**Interviewer:** This site mixes exposed aromatic rings with charged side chains, mostly glutamates, so a partner must cover greasy surface without leaving polar groups stranded. The target is a translation elongation factor-like protein from Candidatus Heimdallarchaeota archaeon.

The target sequence: MLAEEKVGEVFKFFAEPSVAAINVSDEIKIGDEIQFLGATTCFKMKVKSMEIEGESVEKVTAGQKVGIKVPERVRPNDEVYRVTE

The starting 63-residue minibinder: SIEGVDIGGYRILRLRPLSRVRIMVRYLDKRSGRIFEVVIRPRNLLEYLEYLYFRSPPEAARR

The two are predicted to dock like this:
């Protein structure tokens, strides 16, 4: 089942470390399943780690900029959704 | 050369071309004092510096 709540939007992808930089619009926690969706992007992943300003965090909230390592390339303006069953 | 230049909370210590397709970047994390090295493709250097800035922006840029 596709995600129902938008939790953020990608603003940059850093290819060498494979990190998505995300503007957060709703809470994301370690253990959440999230889906990246865009014109060329459609995949899900479990959130195993997050960084704000180089420090590991367990939770992020709207207005923060988070780095998440991703298994596939993402692009600016790809949307991020929380996946529920 | 950008050796000695600060990129946010990091300082670039050394850039060393290892081959036509590999460059070593050594940098200091000024907050922790730890030194890191990565070997990347030269064409990815600017993006890697942007990543370092993203990870540790100057305080004024954190609004």
């Amino acid at each position: 089942m596709l995600a129902e709540e938008k939790v953020g939007e990608v603003f940059k992808f850093f290819a060498e470390p494979s990190v998505a930089a995300i503007n957060v619009s709703d809470e994301i926690k370690i253990g959440d399943e999230i889906q990246f969706l865009g014109a060329t992007t459609c995949f899900k992943m479990k959130v195993k780690s997050m960084e704000i300003e180089g420090e590991s965090v367990e939770k992020v909230t709207a207005g923060q900029k988070v780095g998440i390592k991703v298994p596939e390339r993402v692009r600016p303006n790809d949307e991020v959704y929380r996946v529920t069953e | 050369s950008i050796e000695g230049v600060d990129i946010g909370g990091y300082r670039i210590l050394r850039l060393r071309p290892l081959s036509r397709v590999r460059i070593m970047v050594r940098y200091l994390d000024k907050r922790s004092g730890r030194i890191f090295e990565v070997v990347i493709r030269p064409r990815n250097l600017l993006e890697y510096l942007e990543y370092l800035y993203f990870r540790s922006p100057p305080e004024a840029a954190r609004r």

**Designer:** Every structure and binding effect here comes from computation, not measurement.

**Interviewer:** Does R31L/Y51M strengthen the binder's hold?

**Designer:** No, predicted binding gets weaker. In the starting design, our baseline, Arg31 forms a salt bridge with target Glu55, and Tyr51, on the binder's helix, lies against target Phe14, Pro17 and Val19. The variant has no reliable pose, so the lost charge, the lost ring or both could be responsible.

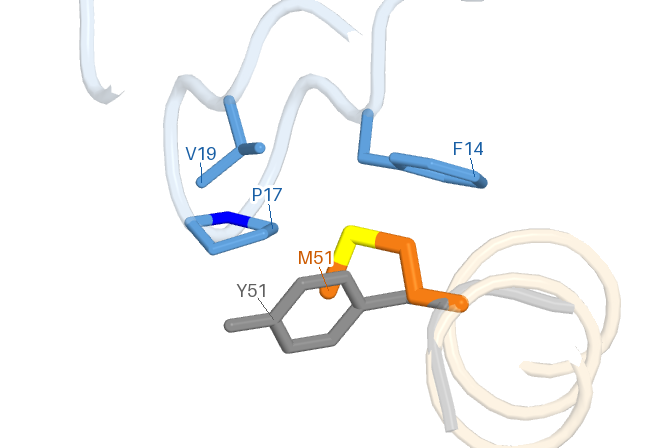
Y51M, overlaid on the baseline pose near target Phe14, Pro17 and Val19, with the old side chain gray, the new orange and target residues blue. These views use one predicted model apiece and draw its polar contacts as dashes; the description keeps to bonds found in a majority of the models.

**Interviewer:** Is I40R/E47F likely to reinforce the interaction?

**Designer:** No, it is predicted to undermine it. Binder Ile40 rests against target Glu16, while binder Glu47 touches target Phe14 and Ala15 and hydrogen-bonds to the latter's backbone. A phenylalanine side chain cannot make that bond, which may matter, but the variant's placement is uncertain.

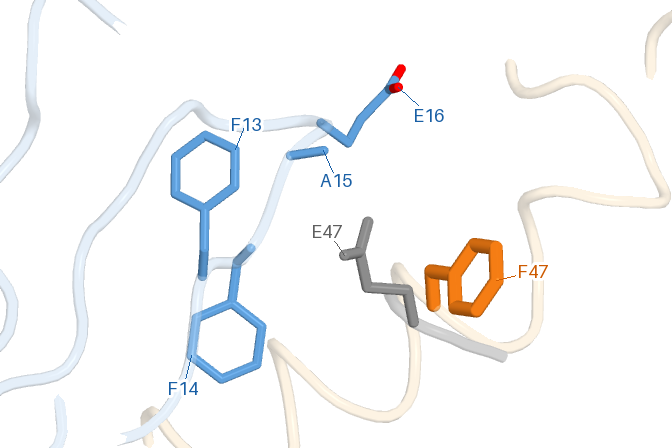
E47F beside target Phe13, Phe14, Ala15 and Glu16.

**Interviewer:** What is the impact of R55K on binding strength?

**Designer:** Modelled strength is essentially unaffected, and the baseline stays. Lysine keeps the packing and backbone hydrogen bond with target Gly54 but loses the salt bridge to target Glu51. Binder Arg62 also stops resting against target Glu53. Both lost contacts appear dispensable.

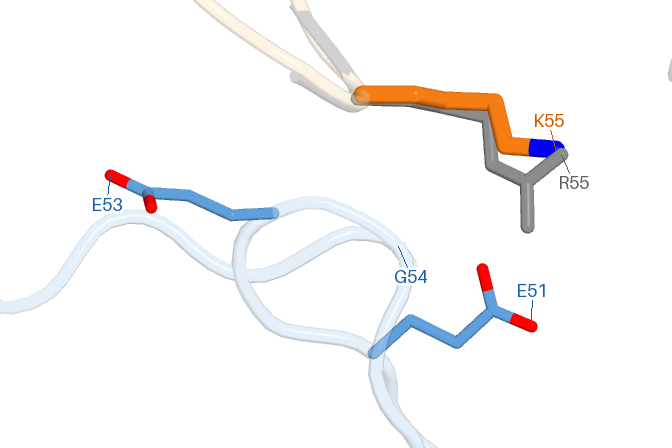
R55K beside target Glu51, Glu53 and Gly54.

**Interviewer:** Any binding benefit from I40H/Y51I?

**Designer:** None, it's a predicted liability. The old residues cover target Glu16 and the Phe14, Pro17 and Val19 patch; the new ones cannot be placed with confidence. Isoleucine may be too short to replace tyrosine's flat ring, though histidine could share the blame.

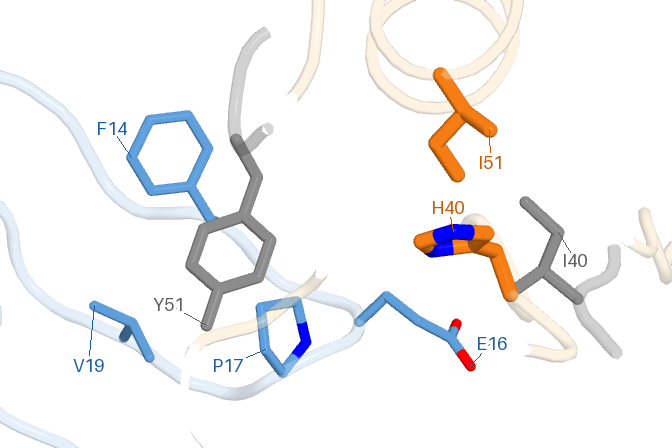
I40H/Y51I, overlaid on the baseline pose near target Phe14, Glu16, Pro17 and Val19.

**Interviewer:** Does P57R tighten the hold?

**Designer:** No, computed binding weakens. Binder Pro57 sits in a loop against target Glu53. Arginine offers a complementary charge, yet no dependable pose emerges. Perhaps proline's rigidity helps shape that loop.

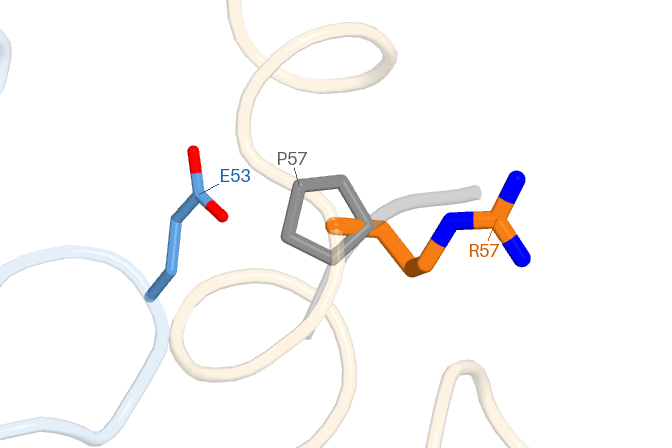
P57R beside target Glu53.

**Interviewer:** Is the interaction likely to be reinforced by R31K/R55W?

**Designer:** No, it's expected to suffer. These binder arginines pair with target Glu55 and Glu51, respectively, and the variant's contacts are unresolved. Since lysine at 55 loses its bridge harmlessly, tryptophan's bulk or the shorter reach at 31 seems a likelier cause.

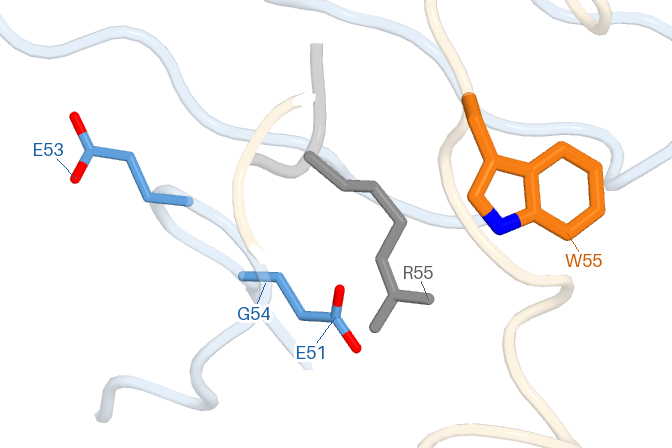
R55W, overlaid on the baseline pose near target Glu51, Glu53 and Gly54.

**Interviewer:** How does G9S/P58S affect binding strength?

**Designer:** Predicted strength increases, making this the new baseline. Binder position 9 has no lasting target contact before or after, while Ser58 newly grazes target Glu53. Binder Tyr48 gains contact with target Pro17, and binder Pro57 and Arg62 let go of Glu53. The two mutated loops may settle differently, but neither mutation can be credited alone.

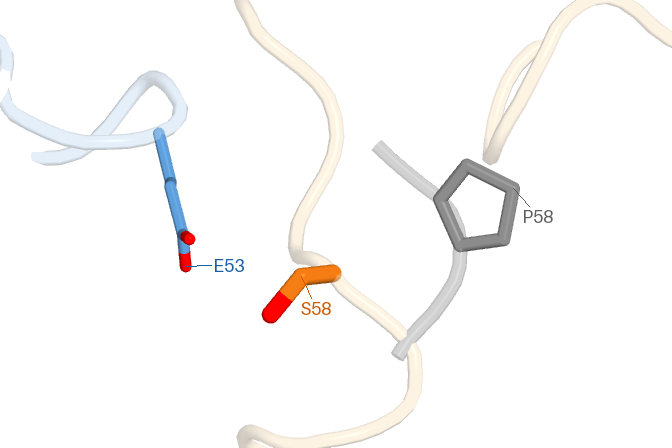
P58S beside target Glu53.

**Interviewer:** Any benefit from E47N?

**Designer:** Yes, a large predicted benefit, and it joins the baseline. Like glutamate, Asn47 touches target Phe14 and bonds to the Ala15 backbone, but it adds a bond to the backbone of target Phe13. An amide both donates and accepts hydrogen bonds, which probably suits exposed backbone, and it removes a negative charge near an acidic surface. Elsewhere, binder Arg41 gains a backbone hydrogen bond to target Glu16, while binder Arg31 loses a bond to the target's Glu53 backbone.

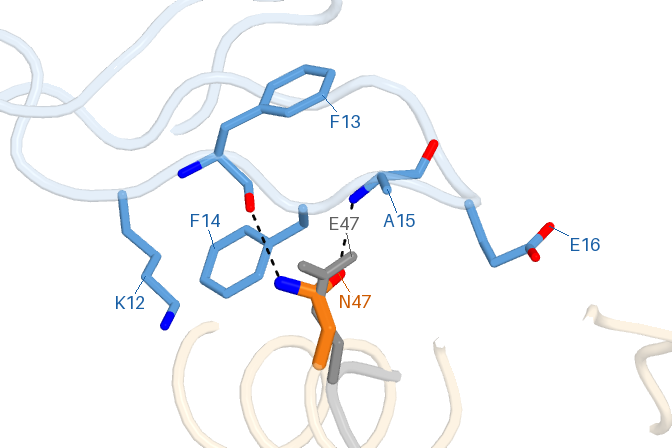
E47N beside target Lys12 through Glu16.

**Interviewer:** Does I40K/N44R strengthen the grip?

**Designer:** No, modelled binding gets much weaker. Binder Ile40 and Asn44 both lie against target Glu16, with Asn44 hydrogen-bonding to it. Positive charges look attractive there, but the variant finds no convincing pose. Two long side chains may crowd a close fit.

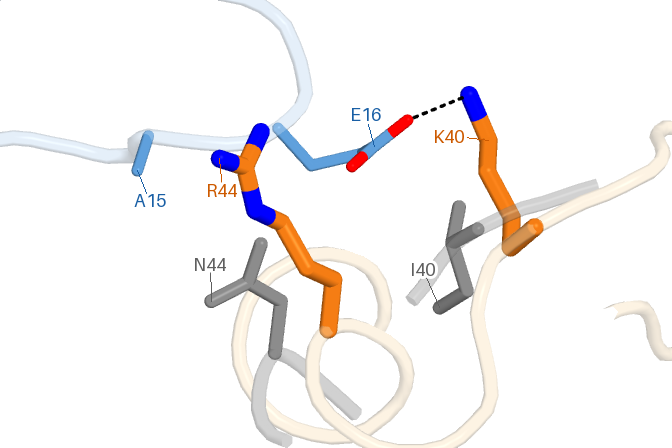
I40K/N44R beside target Ala15 and Glu16.

**Interviewer:** Is S58Y likely to reinforce binding?

**Designer:** No, the prediction has it undermined. Serine in the current baseline makes a backbone hydrogen bond to target Glu53, and tyrosine keeps it, so the contacts don't explain this round.

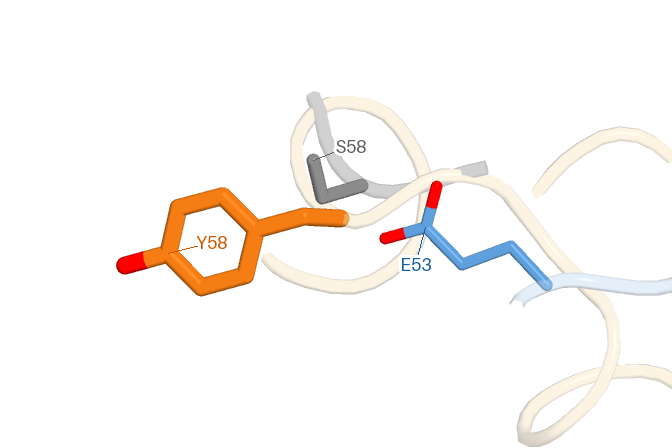
S58Y beside target Glu53.

**Interviewer:** What does E50L do to binding strength?

**Designer:** Computed strength decreases sharply. Glu50, on the binder's helix, forms a salt bridge with target Lys12, whereas leucine only brushes Lys12 and nearby Phe14. It apparently gives up a charge pair for almost no hydrophobic packing.

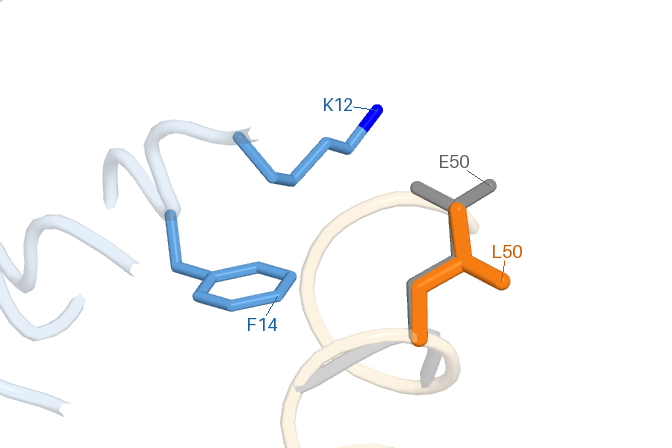
E50L beside target Lys12 and Phe14.

**Interviewer:** Any gain from F54L/S58N?

**Designer:** None, it's a large predicted liability. Binder Phe54 spans target Phe11, Phe14, Ala21 and Gly67, and leucine reaches only Phe14. Asn58 loses the backbone bond to target Glu53, keeping a faint touch. Uncovering the hydrophobic patch is a plausible cause, though this round doesn't isolate it.

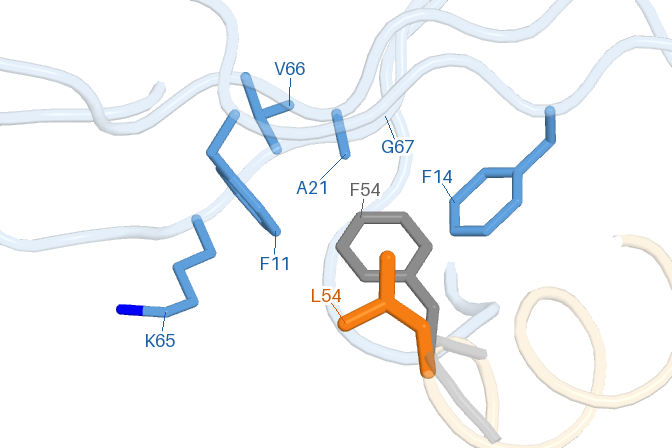
F54L beside target Phe11, Phe14, Ala21 and Lys65 through Gly67.

**Interviewer:** Does R41H strengthen the hold?

**Designer:** No, predicted binding is far weaker. This binder strand position loses its backbone bond to target Glu16, and binder Asn44 loses both its bond and its packing there. Arginine may help position the whole segment, so a side chain can matter even when the contact runs through backbone.

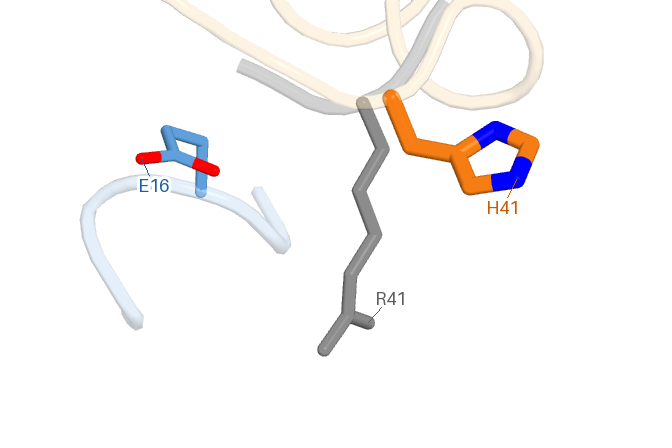
R41H beside target Glu16.

**Interviewer:** Is L15A/P42R likely to reinforce the interaction?

**Designer:** Yes, reinforcement is predicted, and both mutations enter the baseline. Neither binder position, 15 in a strand or 42 in a loop, holds a target contact before or after. The contacts offer no explanation; an effect on fold or overall charge is possible.

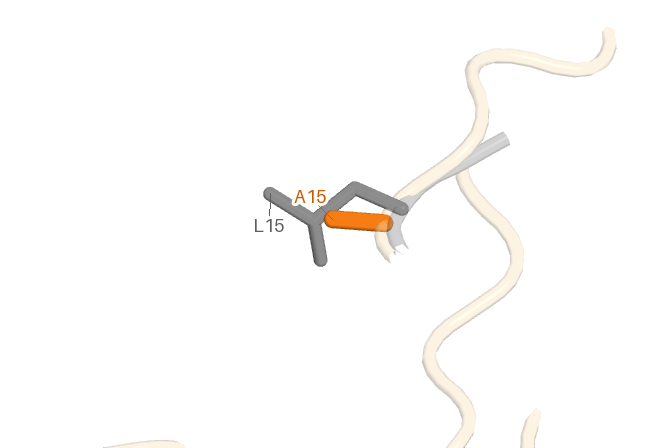
L15A, with no target residue close enough to draw.

**Interviewer:** What impact does S58Q have?

**Designer:** Expected binding is about the same, so serine stays. Glutamine trades the backbone bond to target Glu53 for a glancing contact, suggesting that bond contributes little.

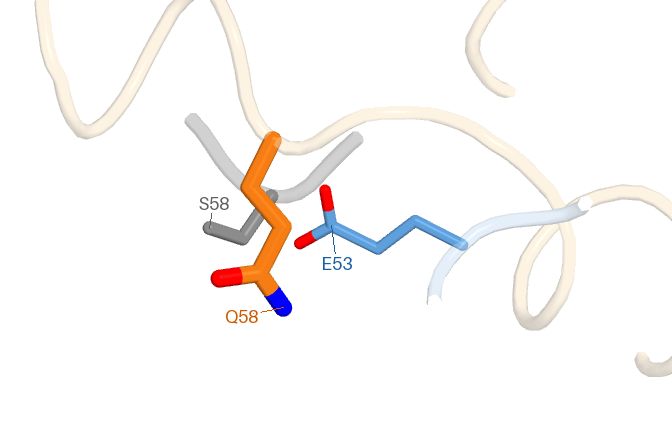
S58Q beside target Glu53.

**Interviewer:** Any binding benefit from Y48H/Y51I?

**Designer:** None, it's modelled as a severe liability. Binder Tyr48 covers target Glu16 and Pro17, and binder Tyr51 covers target Phe14, Pro17 and Val19. The smaller replacements yield no trustworthy pose, perhaps because this surface needs broad rings. Every Tyr51 replacement fares worse, though always alongside another mutation.

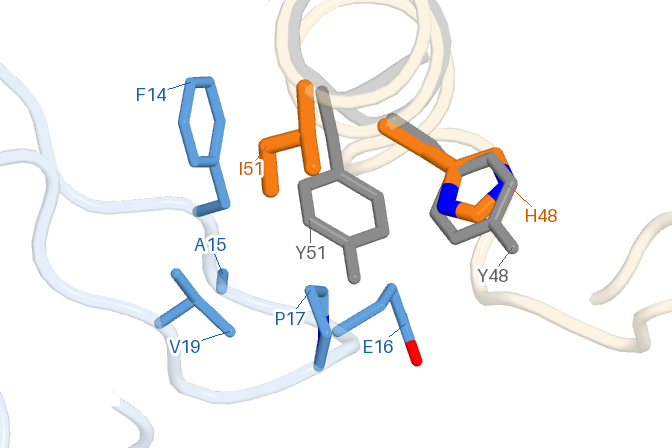
Y48H/Y51I, overlaid on the baseline pose near target Phe14 through Pro17 and Val19.

**Interviewer:** Which design comes out best?

**Designer:** The one carrying G9S/L15A/P42R/E47N/P58S. It is predicted to bind far better than the start, with a confidently modelled interface.

Its sequence: SIEGVDIGSYRILRARPLSRVRIMVRYLDKRSGRIFEVVIRRRNLLNYLEYLYFRSPSEAARR

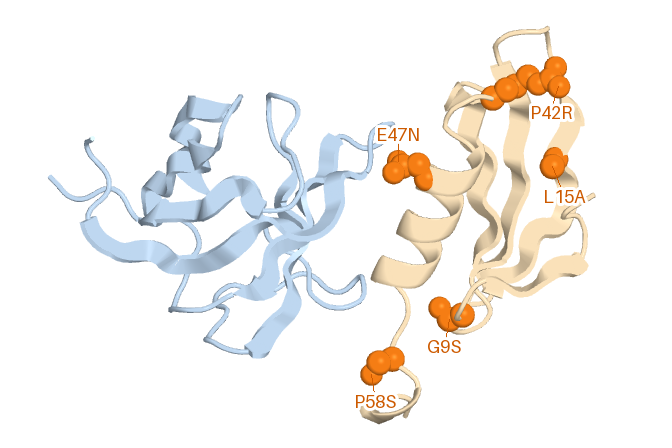
The final complex, with the target pale blue, the binder pale orange and side chains that differ from the start as orange spheres.

**Interviewer:** What does this target want from a binder?

**Designer:** The predictions favor a helix combining precise polar contacts with aromatic cover. Single mutations support a neutral amide at binder position 47, for the backbone of target Phe13 and Ala15, and an acid at 50, for target Lys12. Paired mutations suggest keeping binder Tyr48, Tyr51 and Phe54 over the surface around target Phe14 and Pro17.

Beside the helix, they favor binder Ile40, Arg41 and Asn44 around target Glu16, with binder Arg31 still paired to target Glu55. On the binder, position 55 accepts arginine or lysine, 57 prefers proline to arginine, and 58 takes serine or glutamine better than tyrosine. They argue against shrinking the aromatics, replacing polar partners with hydrophobic ones, or adding positive charge merely because a target glutamate is near.